Side-chain replacements in an antibody Fv designed against a MarR-type protein

The target was an HTH marR-type domain-containing protein, of the helix-turn-helix class. Its site was a mostly helical surface on which hydrophobic side chains lay among charged ones.

The target sequence, possibly one domain of the protein, was: MVCFGVYSASHAFTQAYRRVLAPWKLTYPQYLVIVALGEQEPRSVKELGEELFLDSGTLSPLIRRLEARGVVSRSRSPHDERVVEVALTDDGRALRSELSVVGAEIARCTGLTEEKARMLLDVVHDLNRVMRTTDEAIAS

The starting Fv was: VH: EVQLLESGGGLVQPGGSLRLSCAASGFRVKYFLMGWVRQAPGKGLEWVSSISLSGGSTYYADSVKGRFTISRDNSKNTLYLQMNSLRAEDTAVYYCAKVGDGFFTFEFRYWGQGTLVTVSS VL: DIQMTQSPSSLSASVGDRVTITCRASQYIYSSLNWYQQKPGKAPKLLIYSAYRLRSGVPSRFSGSGSGTDFTLTISSLQPEDFATYYCQQDKSSVLTFGQGTKVEIK

Predicted complex (target, then binder):
């Protein structure tokens, strides 16, 4: 069953990230937000949601918790006051630098080879793209 | 801030050897897939070699296999390309490149300025 | 090895034009395709990864589409700073390959 395989693999990755991220007390989605902001900041909540495949119901509470911890800051866009932008703080950038080890640790924990990781990433990205487009069409 | 600085290019005779260096700052080379991409004058981009994030696997274009060796020195935070048995067709600007952060990313997001290697008699 | 064929090799266009560049893979690569922009004397810059995902900071006039073997880079309204050479590149295999490039010139 493909659906159960994806579901159970998602749980296995969540557990692996929970173990690897424990020293920093971060969840996987929090880690993803920090990594995305390290690539480019500031970013709107909408932009982050689109990149990370996270809806606003998941993303907004997690950003608030990162802000409360002093990792990110929120501000209104100078171009559109209705748009909230998110950026790393100085503490957030320091945390981002520490997290550079996470990818290597997950590779060790999962035992995935680079070749298998490439194959898996391609299939999952295509699936996510198609399924999220379908969800938007159905909801409209 | 991620920065990559290549060095070691120059003029060399056919059959000669050079070692290119890529000094990295803003990240630790041991944690990321990195590679070398070259561009002959007036020509397109050609991937040359990559090294996996764990350092266990190395990959080479057929045009350089057996002659070039990619490596890194984690204590110096530096990527290397040892080039042996150089040929005229190896004349190019050599770029060092790094993938993005995260678990197994493969697109080259960060590039150095390049170093020119000229192989001529 | 997976061969990447770009079309056209060069094109001339005016500011404001819609520009389309295609890239064909010799085997099925799912969405493992990246697009780079390069200006003379500069290193390449990543524009698009995973065939359709726009890198942060890249203007929204750039878009990518396609999967499998046929891919397209589109610039919806060409700007003066978009005159450059564009390369596709597959990362499906650990042996990476680039297309030969497409030079976009001012008409």
């Amino acid at each position: 069953m493909v659906c159960f395989g994806v579901y159970s693999a998602s749980h296995a990755f969540t557990q692996a990230y929970r173990r690897v991220l424990a020293p920093w007390k971060l969840t996987y989605p929090q880690y993803l937000v920090i990594v995305a902001l390290g690539e480019q900041e500031p970013r709107s909540v909408k932009e982050l949601g689109e990149e990370l495949f996270l809806d606003s119901g998941t993303l907004s509470p997690l950003i608030r918790r990162l802000e409360a911890r002093g990792v990110v800051s929120r501000s209104r866009s100078p171009h559109d006051e209705r748009v909230v932008e998110v950026a790393l703080t100085d503490d957030g950038r320091a945390l981002r630098s520490e997290l550079s080890v996470v990818g290597a640790e997950i590779a060790r924990c999962t035992g995935l080879t680079e070749e298998k990781a490439r194959m898996l990433l391609d299939v999952v990205h295509d699936l996510n793209r198609v399924m999220r487009t379908t969800d938007e069409a159905i909801a409209s | 801030e991620v920065q990559l600085l290549e060095s070691g290019g120059g003029l060399v005779q056919p059959g000669g050897s050079l070692r290119l260096s890529c000094a990295a700052s803003g990240f630790r080379v041991k944690y990321f897939l990195m590679g070398w991409v070259r561009q002959a004058p007036g020509k397109g981009l050609e991937w040359v070699s990559s090294i996996s994030l764990s350092g266990g696997s190395t990959y080479y274009a057929d045009s350089v296999k057996g002659r070039f060796t990619i490596s890194r020195d984690n204590s110096k935070n530096t990527l290397y390309l040892q080039m042996n048995s150089l040929r005229a067709e190896d004349t190019a600007v050599y770029y060092c490149a790094k993938v993005g952060d995260g678990f197994f990313t493969f697109e080259f997001r960060y590039w150095g300025q390049g170093t020119l290697v000229t192989v001529s008699s | 090895d997976i061969q990447m064929t770009q079309s056209p090799s060069s094109l001339s266009a005016s500011v404001g034009d819609r520009v389309t560049i295609t890239c064909r893979a010799s085997q099925y690569i799912y969405s493992s395709l990246n697009w780079y922009q390069q200006k003379p004397g500069k290193a390449p810059k990543l524009l698009i990864y995973s065939a359709y995902r726009l890198r942060s900071g890249v203007p929204s006039r750039f878009s990518g589409s396609g999967s499998g073997t046929d891919f397209t880079l589109t610039i919806s309204s060409l700007q003066p700073e978009d005159f450059a050479t564009y390369y596709c590149q597959q990362d499906k295999s650990s042996v990476l390959t680039f297309g030969q490039g497409t030079k976009v010139e001012i008409k």

All structures and effects reported here came from computational prediction rather than measurement, and real binding may differ. Numbering is sequential along each chain. Binder residues are marked VH or VL, and unmarked residues belong to the target.

Round 1 combined VH phenylalanine 103 to proline, in CDR-H3, with VL serine 31 to tyrosine, in CDR-L1. The predicted effect on binding was favorable, and both were carried forward. The proline kept the phenylalanine's contacts with Ile106 and Ala107, gave up Phe13 and Leu112, and reached Gly103. The tyrosine preserved the serine's hydrogen bond to Asp126 while lying against His125, Asp126 and Arg129. Elsewhere, VL Lys92 gained a salt bridge with Asp122. A stiffer loop or broader packing could have helped, but the two replacements were not separated here.

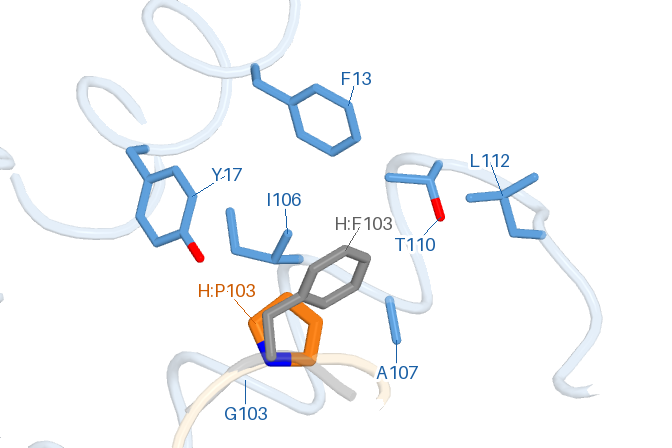
VH phenylalanine 103 (gray) to proline (orange), with target residues including Phe13, Gly103, Ile106 and Ala107 in blue. Dashes in these pictures mark polar contacts in a single prediction; only those that persist from model to model count as bonds in the text.

Round 2 changed VL tyrosine 31 to alanine. With this replacement, the complex was expected to be about as stable as before, and the tyrosine stayed. Alanine touched only His125, losing Asp126 and Arg129. Those contacts therefore seemed dispensable, which pointed tentatively to the proline as the source of the earlier gain.

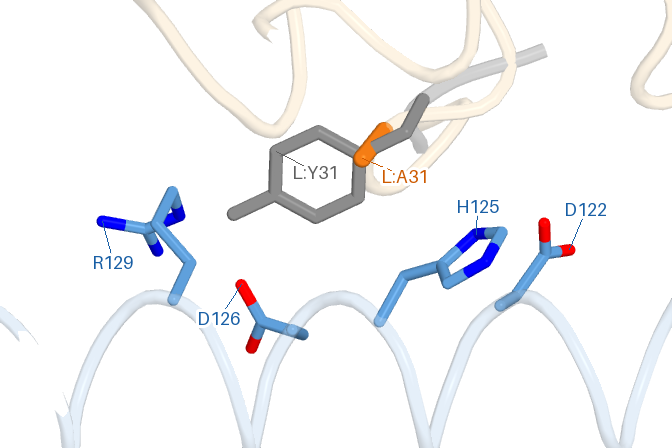
VL tyrosine 31 to alanine, beside Asp122, His125, Asp126 and Arg129.

Round 3 paired VH phenylalanine 32 to leucine with VH phenylalanine 106 to glycine. The predicted affinity trailed far behind that of the best design so far, and both were discarded. The first ring, in CDR-H1, had rested on Ser100, and the second, in CDR-H3, on Glu114 and Arg118. The variant could not be placed reliably on the target, so its contacts were unknown. Exchanging a large ring for flexible glycine was a plausible cause, although it was not isolated.

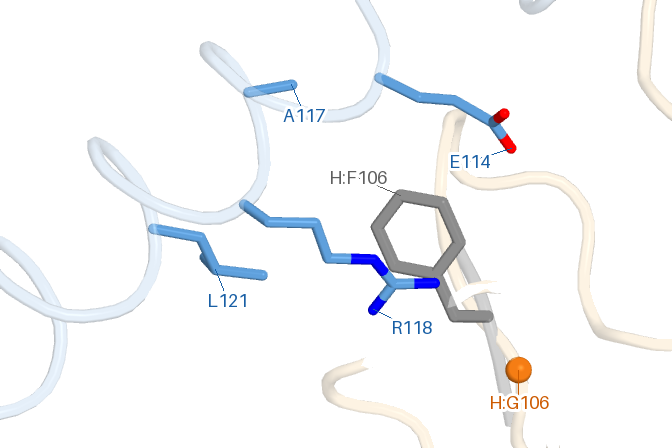
VH phenylalanine 106 to glycine, with Glu114, Ala117, Arg118 and Leu121.

In round 4, the computed effect of VH phenylalanine 27 to leucine on binding was neutral, and it was not retained. Neither residue at this CDR-H1 position made lasting contact with the target, which probably explained the tolerance despite small shifts elsewhere.

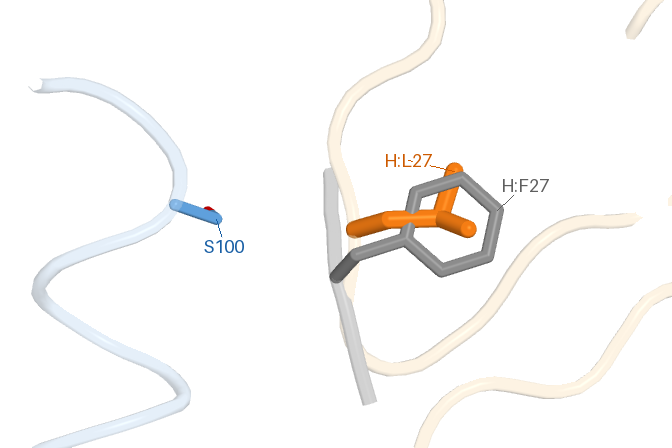
VH phenylalanine 27 to leucine, shown with Ser100.

Round 5 changed VH aspartate 101 to glutamine, in CDR-H3. The complex was predicted to become more stable, and this variant became the best design so far. Aspartate had touched Val35 and formed a salt bridge with Arg96. Glutamine instead hydrogen-bonded to Arg96 and the Gly38 backbone, while its own backbone bonded to Glu39 and Arg96. The longer side chain apparently reached a wider polar network, outweighing the lost salt bridge and the departure of VH Pro103 from Ile106 and Ala107.

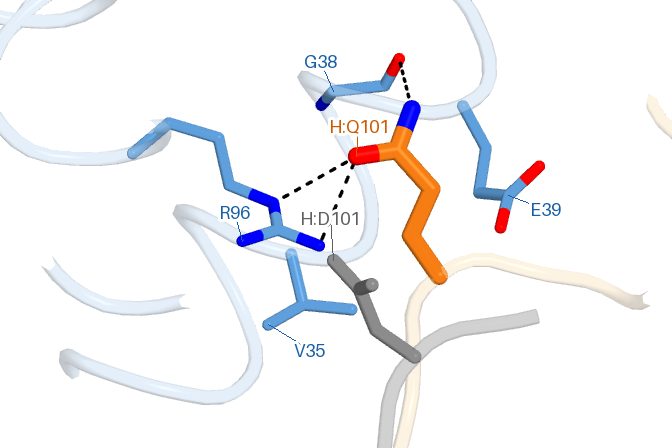
VH aspartate 101 to glutamine, among Val35, Gly38, Glu39 and Arg96.

In round 6, the modelled affinity conferred by VL leucine 96 to tyrosine fell below that of the best design so far, so leucine was kept. This CDR-L3 residue had only grazed Arg118, whereas tyrosine hydrogen-bonded to it. However, VH Gln101 lost its bonds to Gly38 and Glu39, and VH Leu53 its backbone bond to Glu114. Accommodating the larger ring may have disturbed the fit elsewhere.

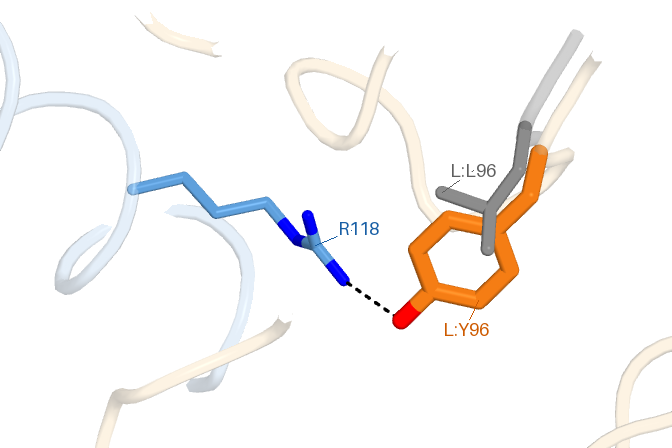
VL leucine 96 to tyrosine, next to Arg118.

Round 7 changed VH glycine 102 to phenylalanine. Its predicted effect on binding was favorable, and it was carried forward. Glycine had scarcely reached Val35 and Glu39, but the ring settled against Leu32, Val35, Ala36 and Leu52. The gain most likely came from CDR-H3 covering a hydrophobic patch that glycine, lacking a side chain, had left open.

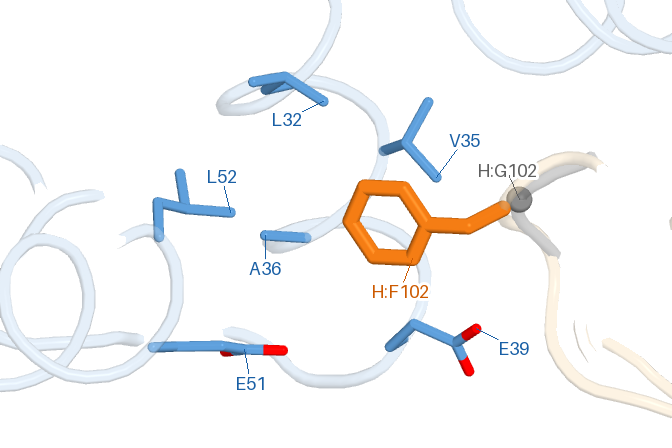
VH glycine 102 to phenylalanine, with Leu32, Val35, Ala36 and Leu52.

Round 8 changed VH glutamine 101 to glutamate. The complex was expected to remain about as stable, and glutamine stayed. Glutamate kept the backbone bond to Glu39 and lay against Arg96, without the hydrogen bonds to Gly38 and Arg96, while VH Arg109 gained a salt bridge with Glu39. Glutamine's advantage over aspartate thus seemed to owe more to length than to removal of charge.

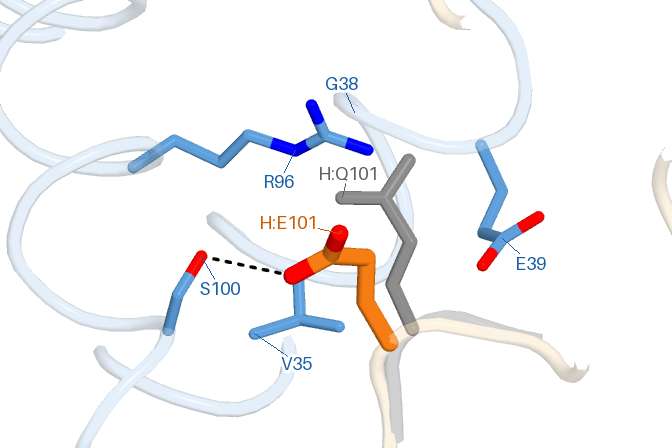
VH glutamine 101 to glutamate, near Gly38, Glu39 and Arg96.

Round 9 combined VH phenylalanine 106 to leucine with VL serine 50 to valine. The computed affinity fell far short of that of the best design so far, and neither was kept. The phenylalanine had by then spanned Glu114, Arg118 and Leu121, whereas leucine reached only Arg118. In CDR-L2, valine pressed on His125, which serine had merely brushed. VH Phe104 also lost contact with Glu114, and VL Ser56 its packing against Gln40. This round alone could not apportion the damage.

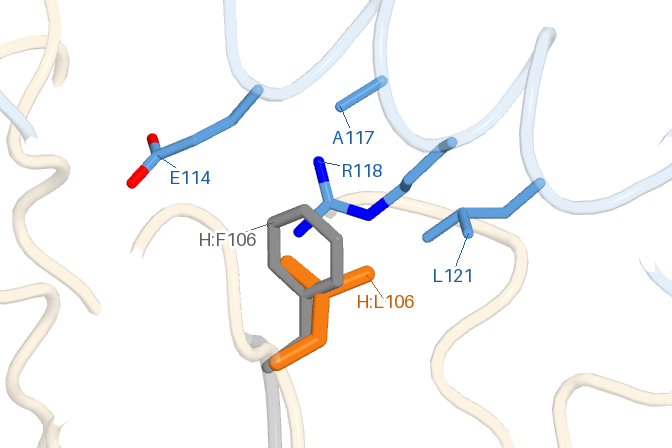
VH phenylalanine 106 to leucine, beside Glu114, Arg118 and Leu121.

Round 10 joined VH phenylalanine 32 to serine with VL tyrosine 52 to tryptophan. Their modelled effect on binding was neutral, and neither was adopted. Serine gave up the contact with Ser100. Tryptophan, in CDR-L2, stayed on Arg129 and exchanged His125, including a hydrogen bond, for Phe53. Unless the changes offset each other, VH Phe32 mattered little, which made the glycine the likelier cause of the loss in round 3.

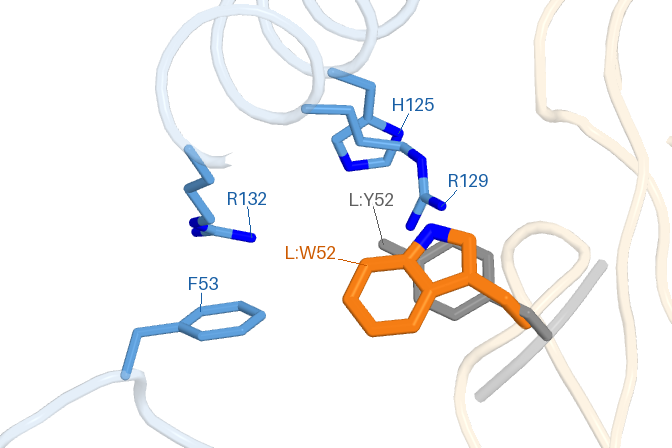
VL tyrosine 52 to tryptophan, with Phe53, His125, Arg129 and Arg132.

Round 11 changed VH glycine 26 to asparagine. The predicted complex was about as stable as before, and glycine remained. Its marginal contact with Arg96 disappeared and asparagine found no steady partner, as suited a peripheral CDR-H1 position.

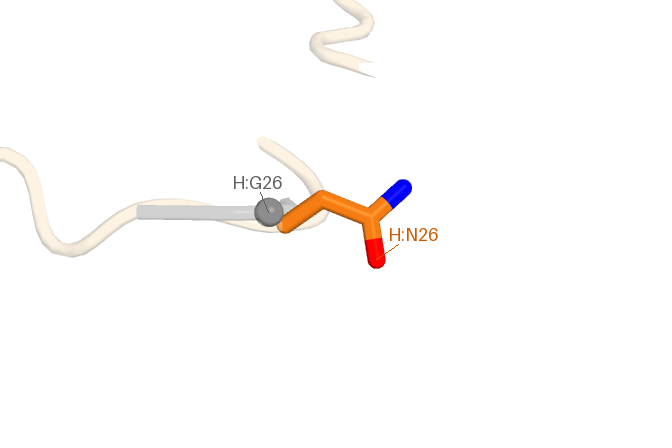
VH glycine 26 to asparagine, with no target residue near enough to draw.

In round 12, the expected affinity conferred by VH phenylalanine 104 to tyrosine roughly equalled that of the best design so far, which was left unchanged. Both rings lay on Ala107, Leu112 and Ala117. Tyrosine lost Glu114 but hydrogen-bonded to the Leu112 backbone, apparently an even trade for this CDR-H3 position.

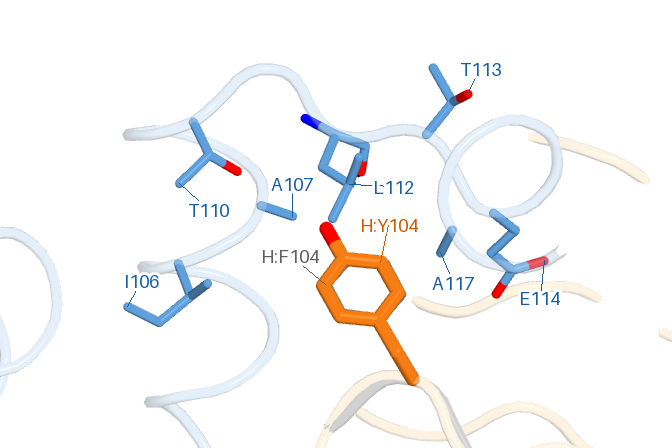
VH phenylalanine 104 to tyrosine, among Ala107, Leu112, Glu114 and Ala117.

Round 13 changed VH phenylalanine 106 to valine. The predicted effect on binding was detrimental, and the replacement was dropped. Valine still met Glu114 and Arg118 but missed Leu121, and VH Phe104 traded Glu114 for Ile106. A short hydrophobic side chain seemed unable to cover enough of this helix.

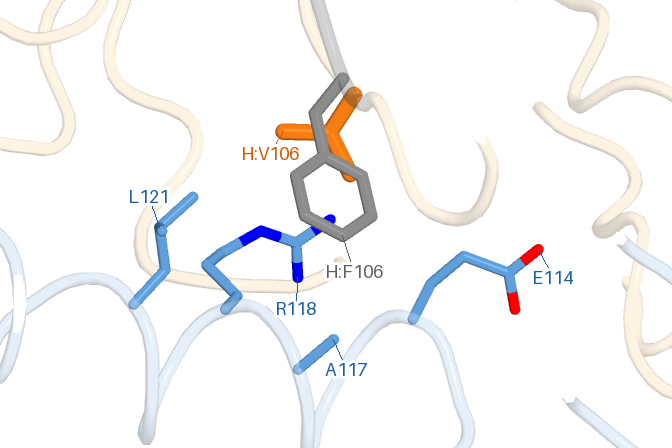
VH phenylalanine 106 to valine, facing Glu114, Arg118 and Leu121.

Round 14 paired VH phenylalanine 102 to leucine with VL serine 94 to threonine. With both in place, the complex was expected to be less stable, and they were set aside. Leucine held Leu32 and Val35 but lost Ala36 and Leu52. Threonine, in CDR-L3, touched Arg118 without the serine's hydrogen bond. Either loss could have been responsible.

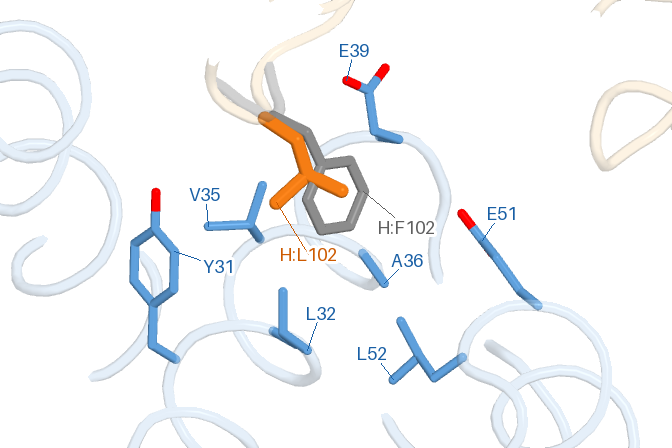
VH phenylalanine 102 to leucine, beside Leu32, Val35, Ala36 and Leu52.

Round 15 tested VH phenylalanine 106 to leucine alone. Its predicted affinity trailed that of the best design so far, and phenylalanine stayed. Leucine again reached only Arg118 and, like valine, missed Leu121, suggesting that the ring's reach mattered. The decline was smaller than in round 9, implying that VL Val50 had added a penalty there.

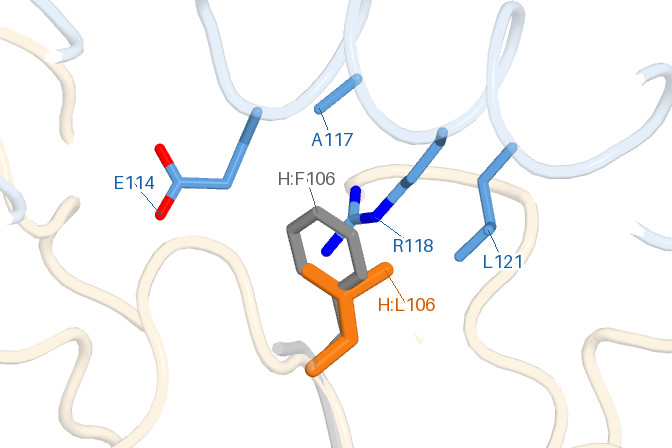
VH phenylalanine 106 to leucine, with Glu114, Ala117, Arg118 and Leu121.

In round 16, the computed effect of VL tyrosine 49 to isoleucine on binding was detrimental, and tyrosine was retained. This framework residue had only skimmed Glu51, and isoleucine made no persistent contact, so direct contacts hardly explained the result. VH Gln101 lost its bond to Gly38 and VL Ser56 its packing against Gln40, hinting that the ring supported the binding loops.

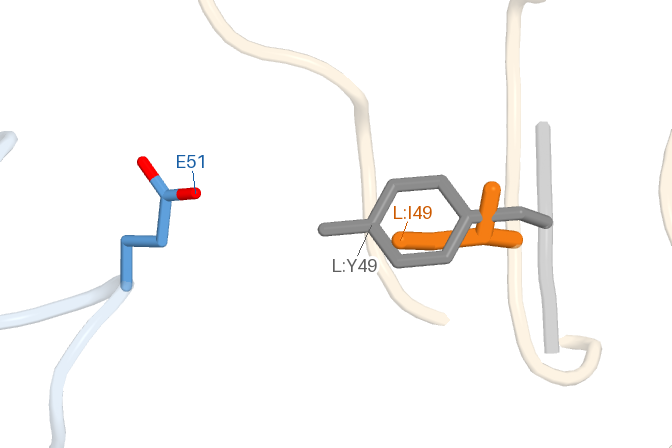
VL tyrosine 49 to isoleucine, shown with Glu51.

The best design overall came from round 7 and carried VH Gln101, VH Phe102, VH Pro103 and VL Tyr31. It was predicted to bind far better than the starting Fv, with a confidently modelled interface.

Its sequence was: VH: EVQLLESGGGLVQPGGSLRLSCAASGFRVKYFLMGWVRQAPGKGLEWVSSISLSGGSTYYADSVKGRFTISRDNSKNTLYLQMNSLRAEDTAVYYCAKVGQFPFTFEFRYWGQGTLVTVSS VL: DIQMTQSPSSLSASVGDRVTITCRASQYIYYSLNWYQQKPGKAPKLLIYSAYRLRSGVPSRFSGSGSGTDFTLTISSLQPEDFATYYCQQDKSSVLTFGQGTKVEIK

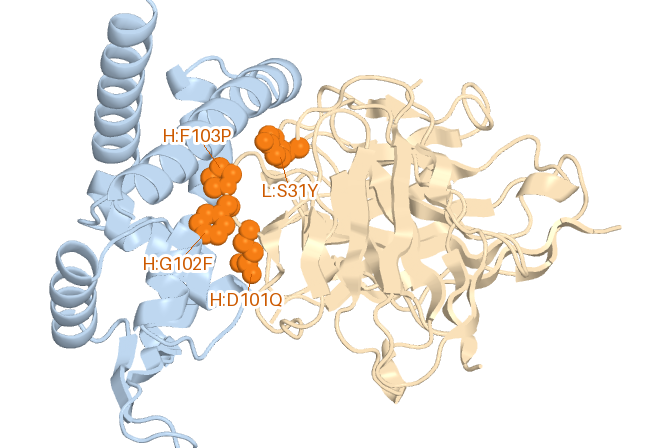
The whole final complex, with the target pale blue, the binder pale orange and the side chains that differ from the start as orange spheres.

Taken together, the predictions favored an interface carried by CDR-H3. They preferred glutamine or glutamate at VH 101 near Glu39 and Arg96, phenylalanine at VH 102 on the patch around Val35 and Leu52, and probably proline at VH 103. Either phenylalanine or tyrosine served at VH 104, while VH 106 was best as phenylalanine, spanning Glu114, Arg118 and Leu121. VH 26, VH 27 and VL 31 tolerated the replacements tried. The predictions argued against shrinking VH Phe106, placing tyrosine at VL 96 or isoleucine at VL 49 and, less directly, placing valine at VL 50. On the whole, they favored aromatic coverage of the target's helices with the surrounding hydrogen bonds left intact.